User: The surface I want to understand is made of strands with loops beside them, where nonpolar and aromatic residues sit among charged ones. It belongs to a lyase from Nitrosopumilaceae, and an antibody Fv covers it, VH and VL together.
Target: MNGFLFLISLLVLSTGIAYAQPLDQIHSQITSNDDISAVIQLDWNYDELVKKYEIGCVSCIPNTSYFSTETSFNLKNVTAFPNSSYAMLYIIAYDSNDEIIDAKQILVDIKS
Starting binder: VH: EVQLVESGGGLVQPGGSLKLSCAASGFTFSDHYVHWVRQASGKGLEWVGRINSKAGGSATAYAASMRGRLTISRDDSKNTAFLQMNSLKSDDTAMYYCVIVIENNQKQWGQGTLVTVSS VL: DIVMTQSPLSLSVTPGEPASISCRSSQSLEDDLDNGSLEWYLQKPGQSPQPLIYLDYKLASGVPDRFSGSGSGTDFTLKIIRVEAEDAGTYYCMQSGFPRFTFGQGTRLEIK

Backbone model:
């Protein structure tokens, strides 16, 4: 009985920490696009280790950065730079010590 | 043409304060982050912090090593960003650049302004 | 922060020979099509950093085609096919996929 409990504990520790990342699955969707700007909805999975997220657009007009504790976010009024069809979005996940535990970039084609 | 011009550098004693300016022209300034990057003589490049666009609420972010000593601000009516530095130390001696993002995630840099912290 | 690690930190090259500089990031800089977040700069003594490469592999304006960038994910390389005297200086990689730029330590290139 004790040996079986040790195996279960070791498996939980190694699988829960070593392999899963908070931002492994991000969905993005353009929910509105009116020839001037777009609205982009982002959503991703909950992770109990994450205290807050930073979300925004690094390469777009306007440049934006926001903080949120939610696992979804709507970026409004997103326009690509001239001579580009893409907005480069980003999400950063921070732990309770304000340390980065995951970060992802998301390309969104605003003009196709 | 896009231009950034830093000013306000100079010689200051340890414990002193200095306010740098980044004057911008040739683009819609209120739509851009403004980043500050520094380089000590003979050393590497270091991101100091940024201020968001007007649409992003002009919120600021700082490198962890700079937290508590620096304040970044902007005046969109003057197309100017500012870096207020307090409690200056000798290792803050550096060239300070402002930087923005332009097309294709390229960067526009200013020419830099030199800050010297010396007794 | 996303840590960028360059190697080598110093390089001495005979004119006309190739040079190669490596840059590794602590987080994936995911690069789909043209979604590049890795840049290379050359700084000559007494000058500001000059752009060489943006979007992982694209040459900045005025940069000769003996320079090239490659890599993805966490591992990136700058190559100079045939080093010339004017290539002397310090090379920096920078990640800019997030609005918190981080730089490699620099690689000093000397010409023999």
């Amino acid at each position: 009985m004790n040996g079986f409990l040790f195996l279960i504990s070791l498996l939980v520790l190694s699988t829960g920490i070593a392999y899963a990342q908070p931002l492994d699955q991000i969905h993005s969707q353009i929910t509105s696009n009116d020839d001037i700007s777009a609205v982009i909805q982002l959503d991703w999975n909950y992770d109990e280790l994450v205290k807050k997220y930073e979300i925004g657009c690094v390469s777009c007009i306007p440049n934006t950065s926001y903080f949120s504790t939610e696992t979804s976010f709507n970026l409004k009024n997103v326009t690509a730079f001239p001579n580009s069809s893409y907005a480069m979005l980003y999400i950063i996940a921070y732990d309770s010590n304000d340390e980065i535990i995951d970060a992802k970039q998301i390309l969104v084609d605003i003009k196709s | 043409e896009v231009q950034l011009v830093e000013s306000g550098g100079g010689l200051v004693q340890p414990g002193g304060s200095l306010k740098l300016s980044c004057a911008a022209s040739g683009f819609t300034f209120s739509d851009h982050y403004v980043h500050w990057v520094r380089q000590a003589s003979g050393k590497g490049l270091e991101w100091v912090g940024r201020i968001n666009s007007k649409a992003g609420g002009s919120a600021t972010a700082y490198a962890a090593s700079m937290r508590g000593r620096l304040t970044i601000s902007r005046d969109d009516s003057k197309n100017t960003a500012f870096l207020q530095m307090n409690s200056l130390k000798s290792d803050d001696t550096a060239m300070y650049y402002c930087v923005i993002v332009i097309e294709n995630n390229q960067k526009q840099w200013g020419q830099g302004t030199l800050v010297t912290v010396s007794s | 922060d996303i840590v960028m690690t360059q190697s080598p930190l110093s390089l001495s090259v005979t004119p006309g020979e190739p040079a190669s500089i490596s840059c590794r990031s602590s987080q994936s800089l995911e690069d789909d099509l043209d979604n590049g977040s890795l840049e290379w700069y050359l700084q000559k003594p007494g000058q500001s950093p000059q752009p060489l490469i943006y979007l992982d592999y694209k040459l900045a304006s005025g940069v000769p085609d003996r320079f090239s960038g490659s890599g993805s994910g966490t591992d990136f390389t700058l190559k100079i096919i045939r080093v010339e005297a004017e290539d002397a200086g310090t090379y920096y990689c920078m990640q800019s996929g997030f609005p918190r730029f981080t730089f490699g330590q620099g690689t000093r290139l000397e010409i023999k």
How does the parent hold on, and how far can I trust the answers?

Advisor: Numbering runs straight along each chain. In the model, VH covers target I61 to S65 with D31, Y33 and S53, while R50 forms a salt bridge with target E54. VH CDR-H3 reaches target S59, F81 and M88. VL lies along target Y90, I92 and A103 to L107, largely through F98. Structures are predicted, and whether a mutation helps, harms or leaves binding unchanged is likewise a computed verdict, not a measured one.

User: Take VH D31N in CDR-H1, VH I102K in CDR-H3 and VL F98Y in CDR-L3. How does that mutant fare?

Advisor: It ranks far lower, so the parent stays. In the parent, VH D31 touches target I61 and P62 and shares a backbone-to-backbone hydrogen bond with N63; VH I102 grazes F81; VL F98 covers Y90, I92 and A103 to Q105. The mutant has no reliable modelled pose, so its new contacts can't be read. One possible cause is the charge that I102K brings close to the aromatic F81.

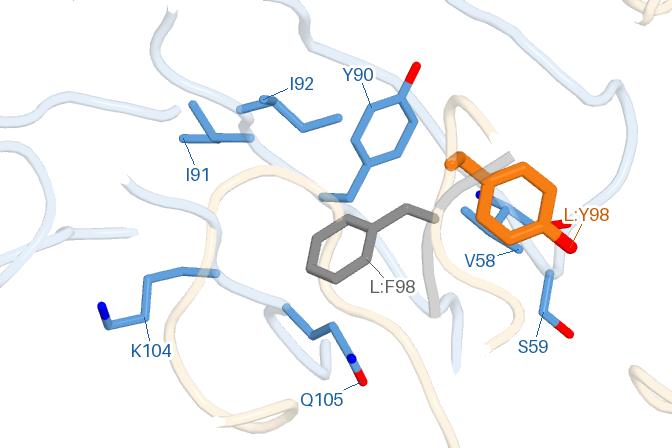
VL F98Y laid onto the parent's pose, with the old side chain gray, the new one orange and target residues including Y90, I92, K104 and Q105 blue. These views use one predicted model apiece and draw its polar contacts as dashes; some don't hold up in repeat predictions, and the text doesn't count them.

User: What about VH E103D with VL S37L and VL P99I?

Advisor: Far lower again, and the parent is unchanged. VH D103 touches target N83 where E103 touched F81. VL S37 loses its hydrogen bond to Q105, and L37 merely rests against that residue. VL I99 meets A103 instead of V58 and Y90. The whole pose shifts, and VH R50 loses its hydrogen bond to S65. Leucine cannot replace serine's polar contact at 37, which may contribute.

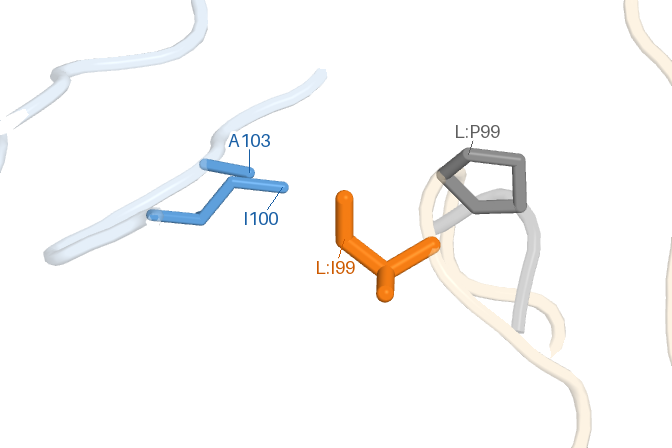
VL P99I, with the parent laid onto the mutant's pose, near target I100 and A103.

User: And VH N52S, VL D34V and VL S96E together?

Advisor: This mutant falls far below the parent, which carries on. VH N52 hydrogen-bonds through its side chain to the backbone of target S65, VL S96 just reaches V58, and VL D34 has no steady contact. No dependable pose emerges for the mutant. S96E puts a negative charge near nonpolar V58, a plausible but unproven cause.

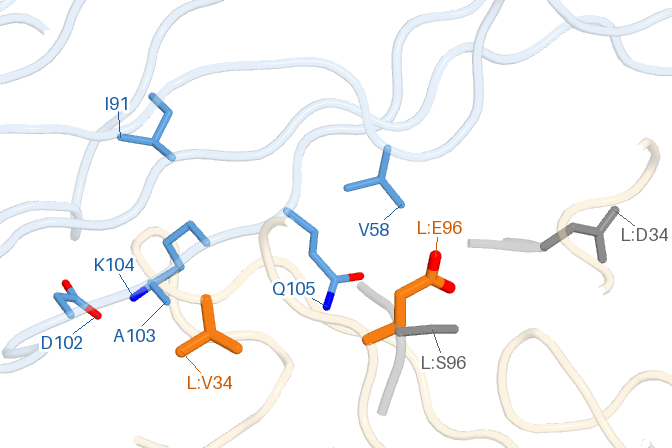
VL S96E and VL D34V laid onto the parent's pose, near target V58, D102, A103 and K104.

User: Suppose VL carries S37G, P99A and R100E.

Advisor: The mutant ranks far lower; nothing is carried forward. In the parent, S37 hydrogen-bonds to target Q105, P99 rests on V58 and Y90, and R100 skims Y94. The mutant's placement is too uncertain to show what replaces them. R100E reverses a charge at a site with several acidic target residues, so repulsion is a reasonable suspicion.

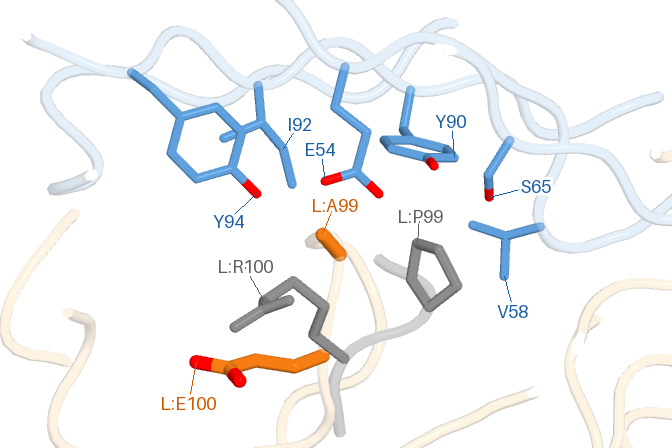
VL P99A and VL R100E laid onto the parent's pose, near target V58, Y90, I92 and Y94.

User: Now three in VH: H32Q in CDR-H1, S53N in CDR-H2 and E103L in CDR-H3.

Advisor: Predicted binding drops sharply: the mutant ranks far lower and the parent remains. H32 and E103 both lie against target F81, and the S53 side chain hydrogen-bonds to the backbone of N63. The model can't place the mutant with confidence. Glutamine lacks the aromatic ring that histidine offers F81, which may matter, though the three mutations aren't separated.

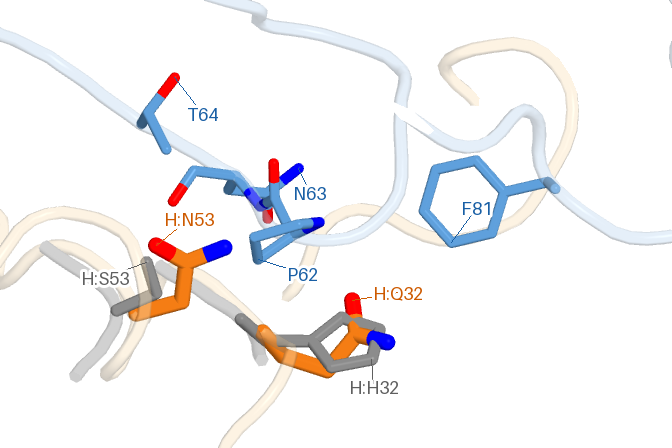
VH S53N and VH H32Q laid onto the parent's pose, near target P62, N63, T64 and F81.

User: How does VH H32R plus VH Y33F plus VL F98S rank?

Advisor: Far lower, leaving the parent in place. VH H32 touches target F81. VH Y33 lies along N63, T64 and S65, and its side chain hydrogen-bonds to the backbone of C57 and T64. VL F98 covers the Y90, I92 and A103 region. With the mutant's pose unresolved, the loss can't be assigned, but a small, polar serine is likely a poor stand-in for phenylalanine there.

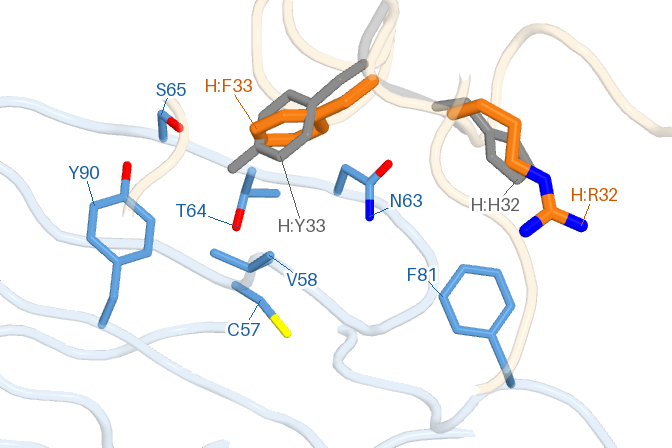
VH Y33F and VH H32R laid onto the parent's pose, near target N63, T64, S65 and F81.

User: Next, VH E103D and N105D with VL D32N and S37N.

Advisor: That combination ranks far lower and is dropped. VH E103 meets target F81, VH N105 touches S59 and M88, VL D32 brushes L107, and VL S37 hydrogen-bonds to Q105. Again there is no trustworthy pose to compare. N105D adds a negative charge beside nonpolar M88, which could hurt; the contacts alone can't confirm it.

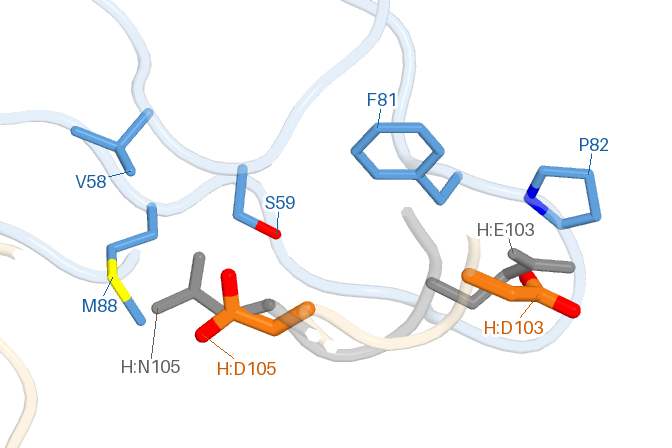
VH N105D and VH E103D laid onto the parent's pose, near target S59, F81, P82 and M88.

User: Then VH I102L with VL D32Y and VL F98Y?

Advisor: The parent survives, since this mutant ranks far lower. VH I102 and VL D32 make only light contact, with target F81 and L107 respectively, whereas VL F98 is a broad contact. The mutant's interface is not confidently modelled. F98Y adds a polar hydroxyl to a side chain lying against nonpolar I92 and A103, a possible penalty.

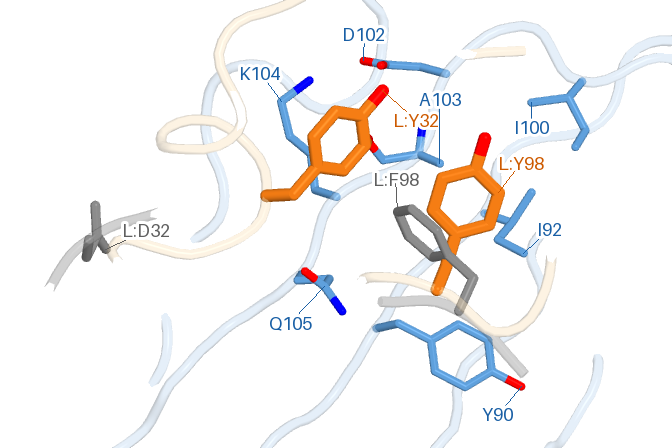
VL F98Y and VL D32Y near target Y90, I92, A103 and K104.

User: Try VH E103D, VL D32N and VL F98L.

Advisor: This one ranks higher, and all three mutations enter the new parent. VH D103 touches target F81 and N83, and its side chain hydrogen-bonds to N83's backbone. VL N32 gains contact with I106 and L107, plus a side-chain hydrogen bond to L107's backbone. VL L98 keeps Y90, I92 and A103 but gives up K104 and Q105. Removing a charge beside I106 and L107 probably helps, though no single mutation is isolated.

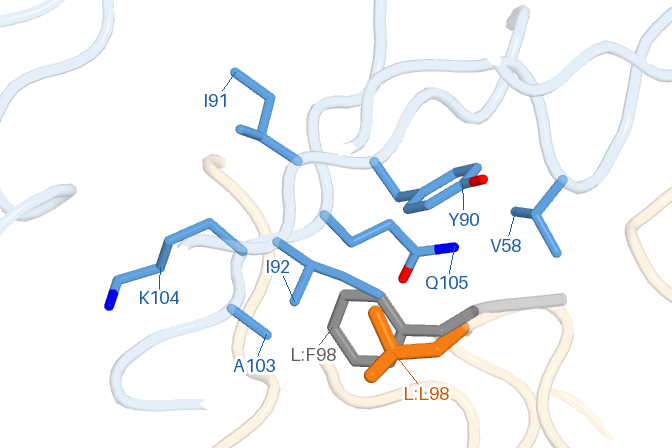
VL F98L near target Y90, I92, A103 and K104.

User: On that parent, what do VH H32Y, VH Y33F and VL D31S do?

Advisor: The mutant ranks higher still, so these three are carried forward too. VH Y32 keeps its contact with target F81. VH F33 loses the side-chain hydrogen bonds to C57 and T64 but still lies along N63, T64 and S65, and its backbone bond to N63 remains. VL S31 holds Q105 and lets go of L107. The aromatic ring at 33 seems to matter more than its hydroxyl.

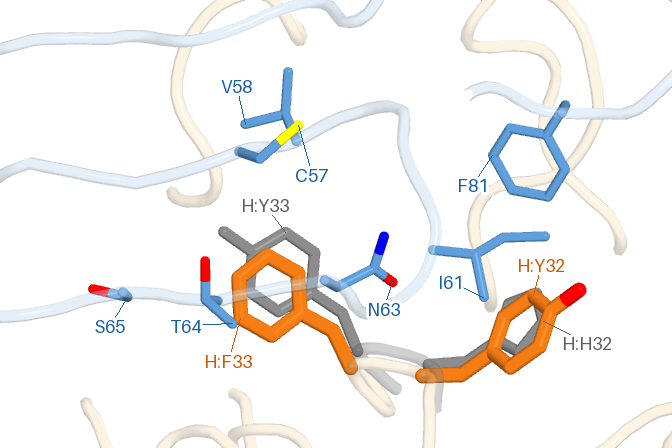
VH Y33F and VH H32Y near target I61, N63, T64 and F81.

User: What follows from VH S53N, G56S and K107L?

Advisor: A far lower rank, with the parent kept. N53 retains the side-chain hydrogen bond to target N63's backbone, and S56 gains one to S65's backbone. K107 touches nothing steadily before or after. Yet the pose shifts: VH Y32 leaves F81, and VH R50 and N52 lose their hydrogen bonds to S65. The added bulk at 53 and 56 may force that shift.

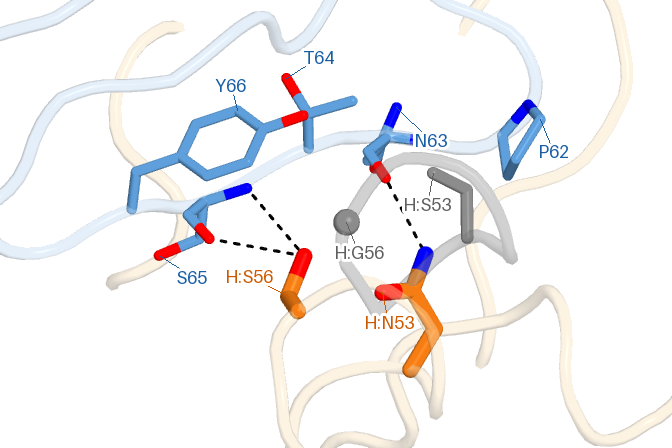
VH G56S and VH S53N near target P62, N63, T64 and S65.

User: And VH Y32A, VH F33Y and VL N32D?

Advisor: It ranks far lower, and the parent holds. VH A32 has no steady contact where Y32 met target F81. VH Y33 stays on N63, T64 and S65, with a side-chain hydrogen bond to S65's backbone. VL D32 swaps I106 and L107 for S84 and Y86. The pose moves, and VH D31 and S53 lose their hydrogen bonds to N63. Losing the ring at VH 32 is a likely contributor.

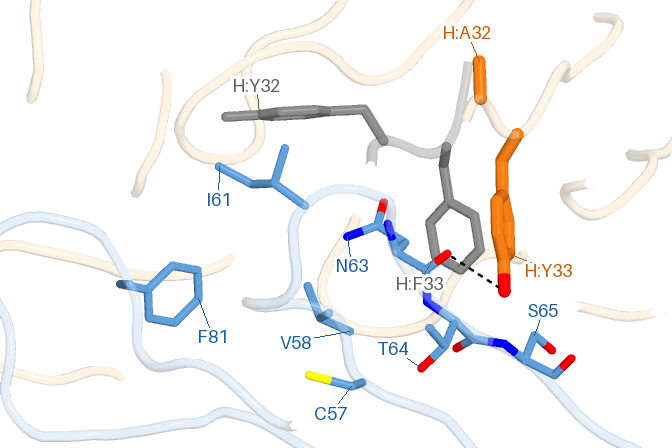
VH F33Y and VH Y32A near target I61, N63, T64 and F81.

User: How about VH F33W, A55L and V101A?

Advisor: The mutant ranks lower, though not drastically, and isn't adopted. W33 adds target V58 and Y90 to its contacts. L55 still touches P62, but the backbone bond from 55 to Y66 is gone. A101 no longer reaches S59. The pose shifts as well. Alanine may simply be too small at 101 to fill its space.

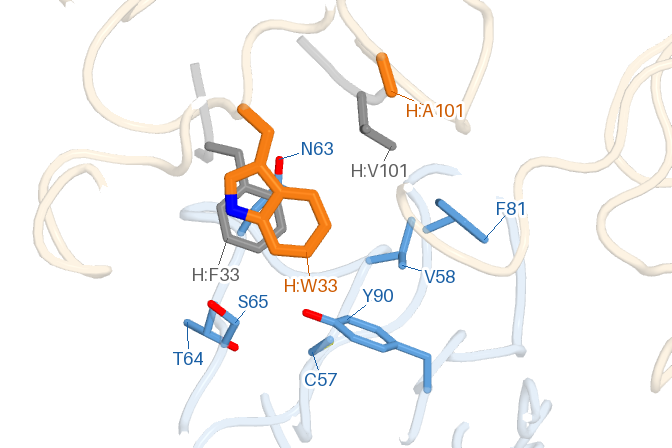
VH F33W and VH V101A near target V58, N63, F81 and Y90.

User: Consider VH V101R and N105M with VL G36L and L98I.

Advisor: It ranks level with the parent, which is retained. VH R101 meets target F81 instead of S59, while M105 loses S59 and M88. VL L36 gains L107, and I98 keeps Y90, I92 and A103. In the shifted pose, VH Y32 leaves F81. Gains and losses may roughly cancel; at 98, one nonpolar side chain replaces another.

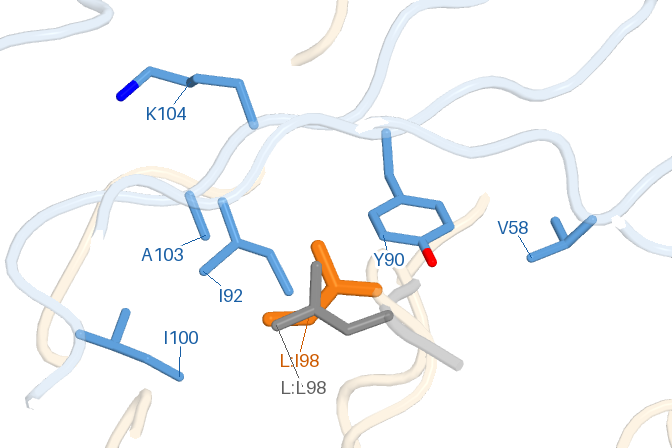
VL L98I near target Y90, I92, A103 and K104.

User: What of VH V101I and N105P with VL E30V and P99G?

Advisor: Higher: this mutant becomes the parent, with all four mutations. VH I101 reaches target V58 and F81 rather than S59. VH P105 loses S59 and M88, VL V30 gives up a salt bridge with K104, and VL G99 only skims V58 and Y90. As the pose shifts, VH R50 trades its hydrogen bond to S65 for one to Y90. Isoleucine's larger nonpolar side chain may pay for some of the losses, but the contacts don't fully explain the gain.

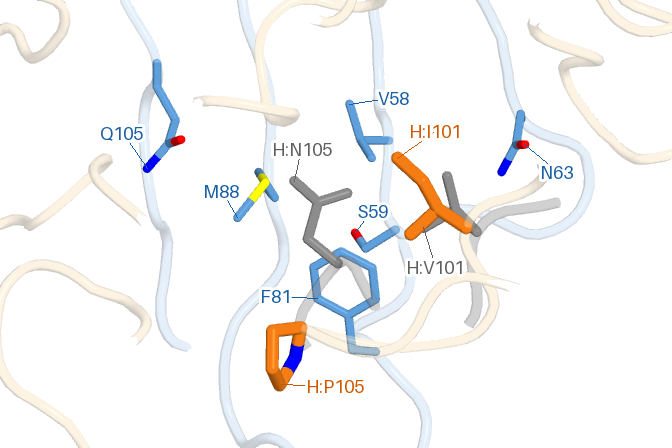
VH V101I and VH N105P near target V58, S59, F81 and M88.

User: With that parent, how do VH F33Q, G56S and D103Y rank?

Advisor: Far lower, so the parent stands. Q33 keeps target N63 but loses T64 and S65. S56 gains a side-chain hydrogen bond to S65's backbone. Y103 loses P82 and both hydrogen bonds to N83, and VH I101 comes away from V58 and F81. Swapping an aromatic for a polar side chain at 33 probably hurts, as may losing the acid at 103.

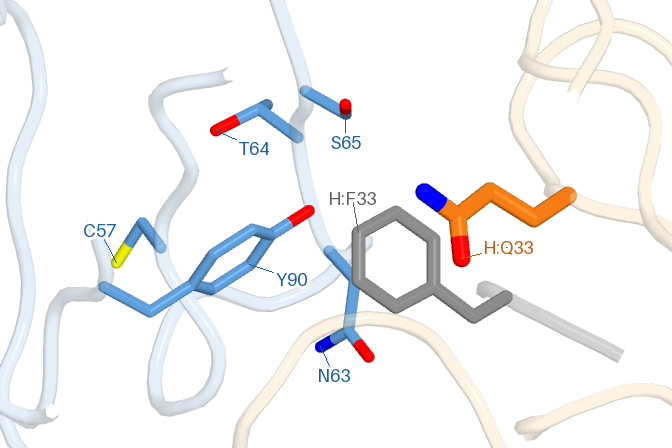
VH F33Q near target N63, T64, S65 and Y90.

User: Which design does that leave as the overall best, and what does this target want from a binder?

Advisor: The best is the parent just used, which ranks far higher than the starting design.
Best binder: VH: EVQLVESGGGLVQPGGSLKLSCAASGFTFSDYFVHWVRQASGKGLEWVGRINSKAGGSATAYAASMRGRLTISRDDSKNTAFLQMNSLKSDDTAMYYCVIIIDNPQKQWGQGTLVTVSS VL: DIVMTQSPLSLSVTPGEPASISCRSSQSLVSNLDNGSLEWYLQKPGQSPQPLIYLDYKLASGVPDRFSGSGSGTDFTLKIIRVEAEDAGTYYCMQSGLGRFTFGQGTRLEIK

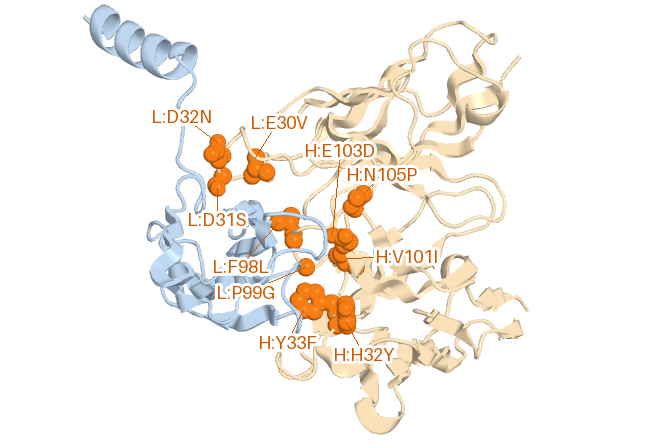
The whole complex, with the target pale blue, the binder pale orange and the side chains that differ from the start shown as orange spheres.

The predictions favor an aromatic residue at VH 32, near target I61 and F81: tyrosine appears in the best design, while glutamine, arginine and alanine all occur in mutants that rank far lower. At VH 33 they favor phenylalanine along N63, T64 and S65. VH R50 keeps its salt bridge with E54 and deserves preserving, as does framework R67, which pairs with E99.

In CDR-H3, a mid-sized nonpolar side chain suits VH 101, against V58 and F81; isoleucine looks better than alanine. Aspartate at VH 103 suits N83, but it also occurs in mutants that fail, so it isn't sufficient alone. VL 98 favors leucine or isoleucine over tyrosine or serine, and VL 32 favors asparagine over aspartate or tyrosine.

Be wary of extra bulk at VH 53 and 56, and of new charges beside nonpolar patches, although arginine at VH 101 is tolerated in one mixture. Most mutations arrive together, so these are leanings rather than rules, and real binding remains unknown.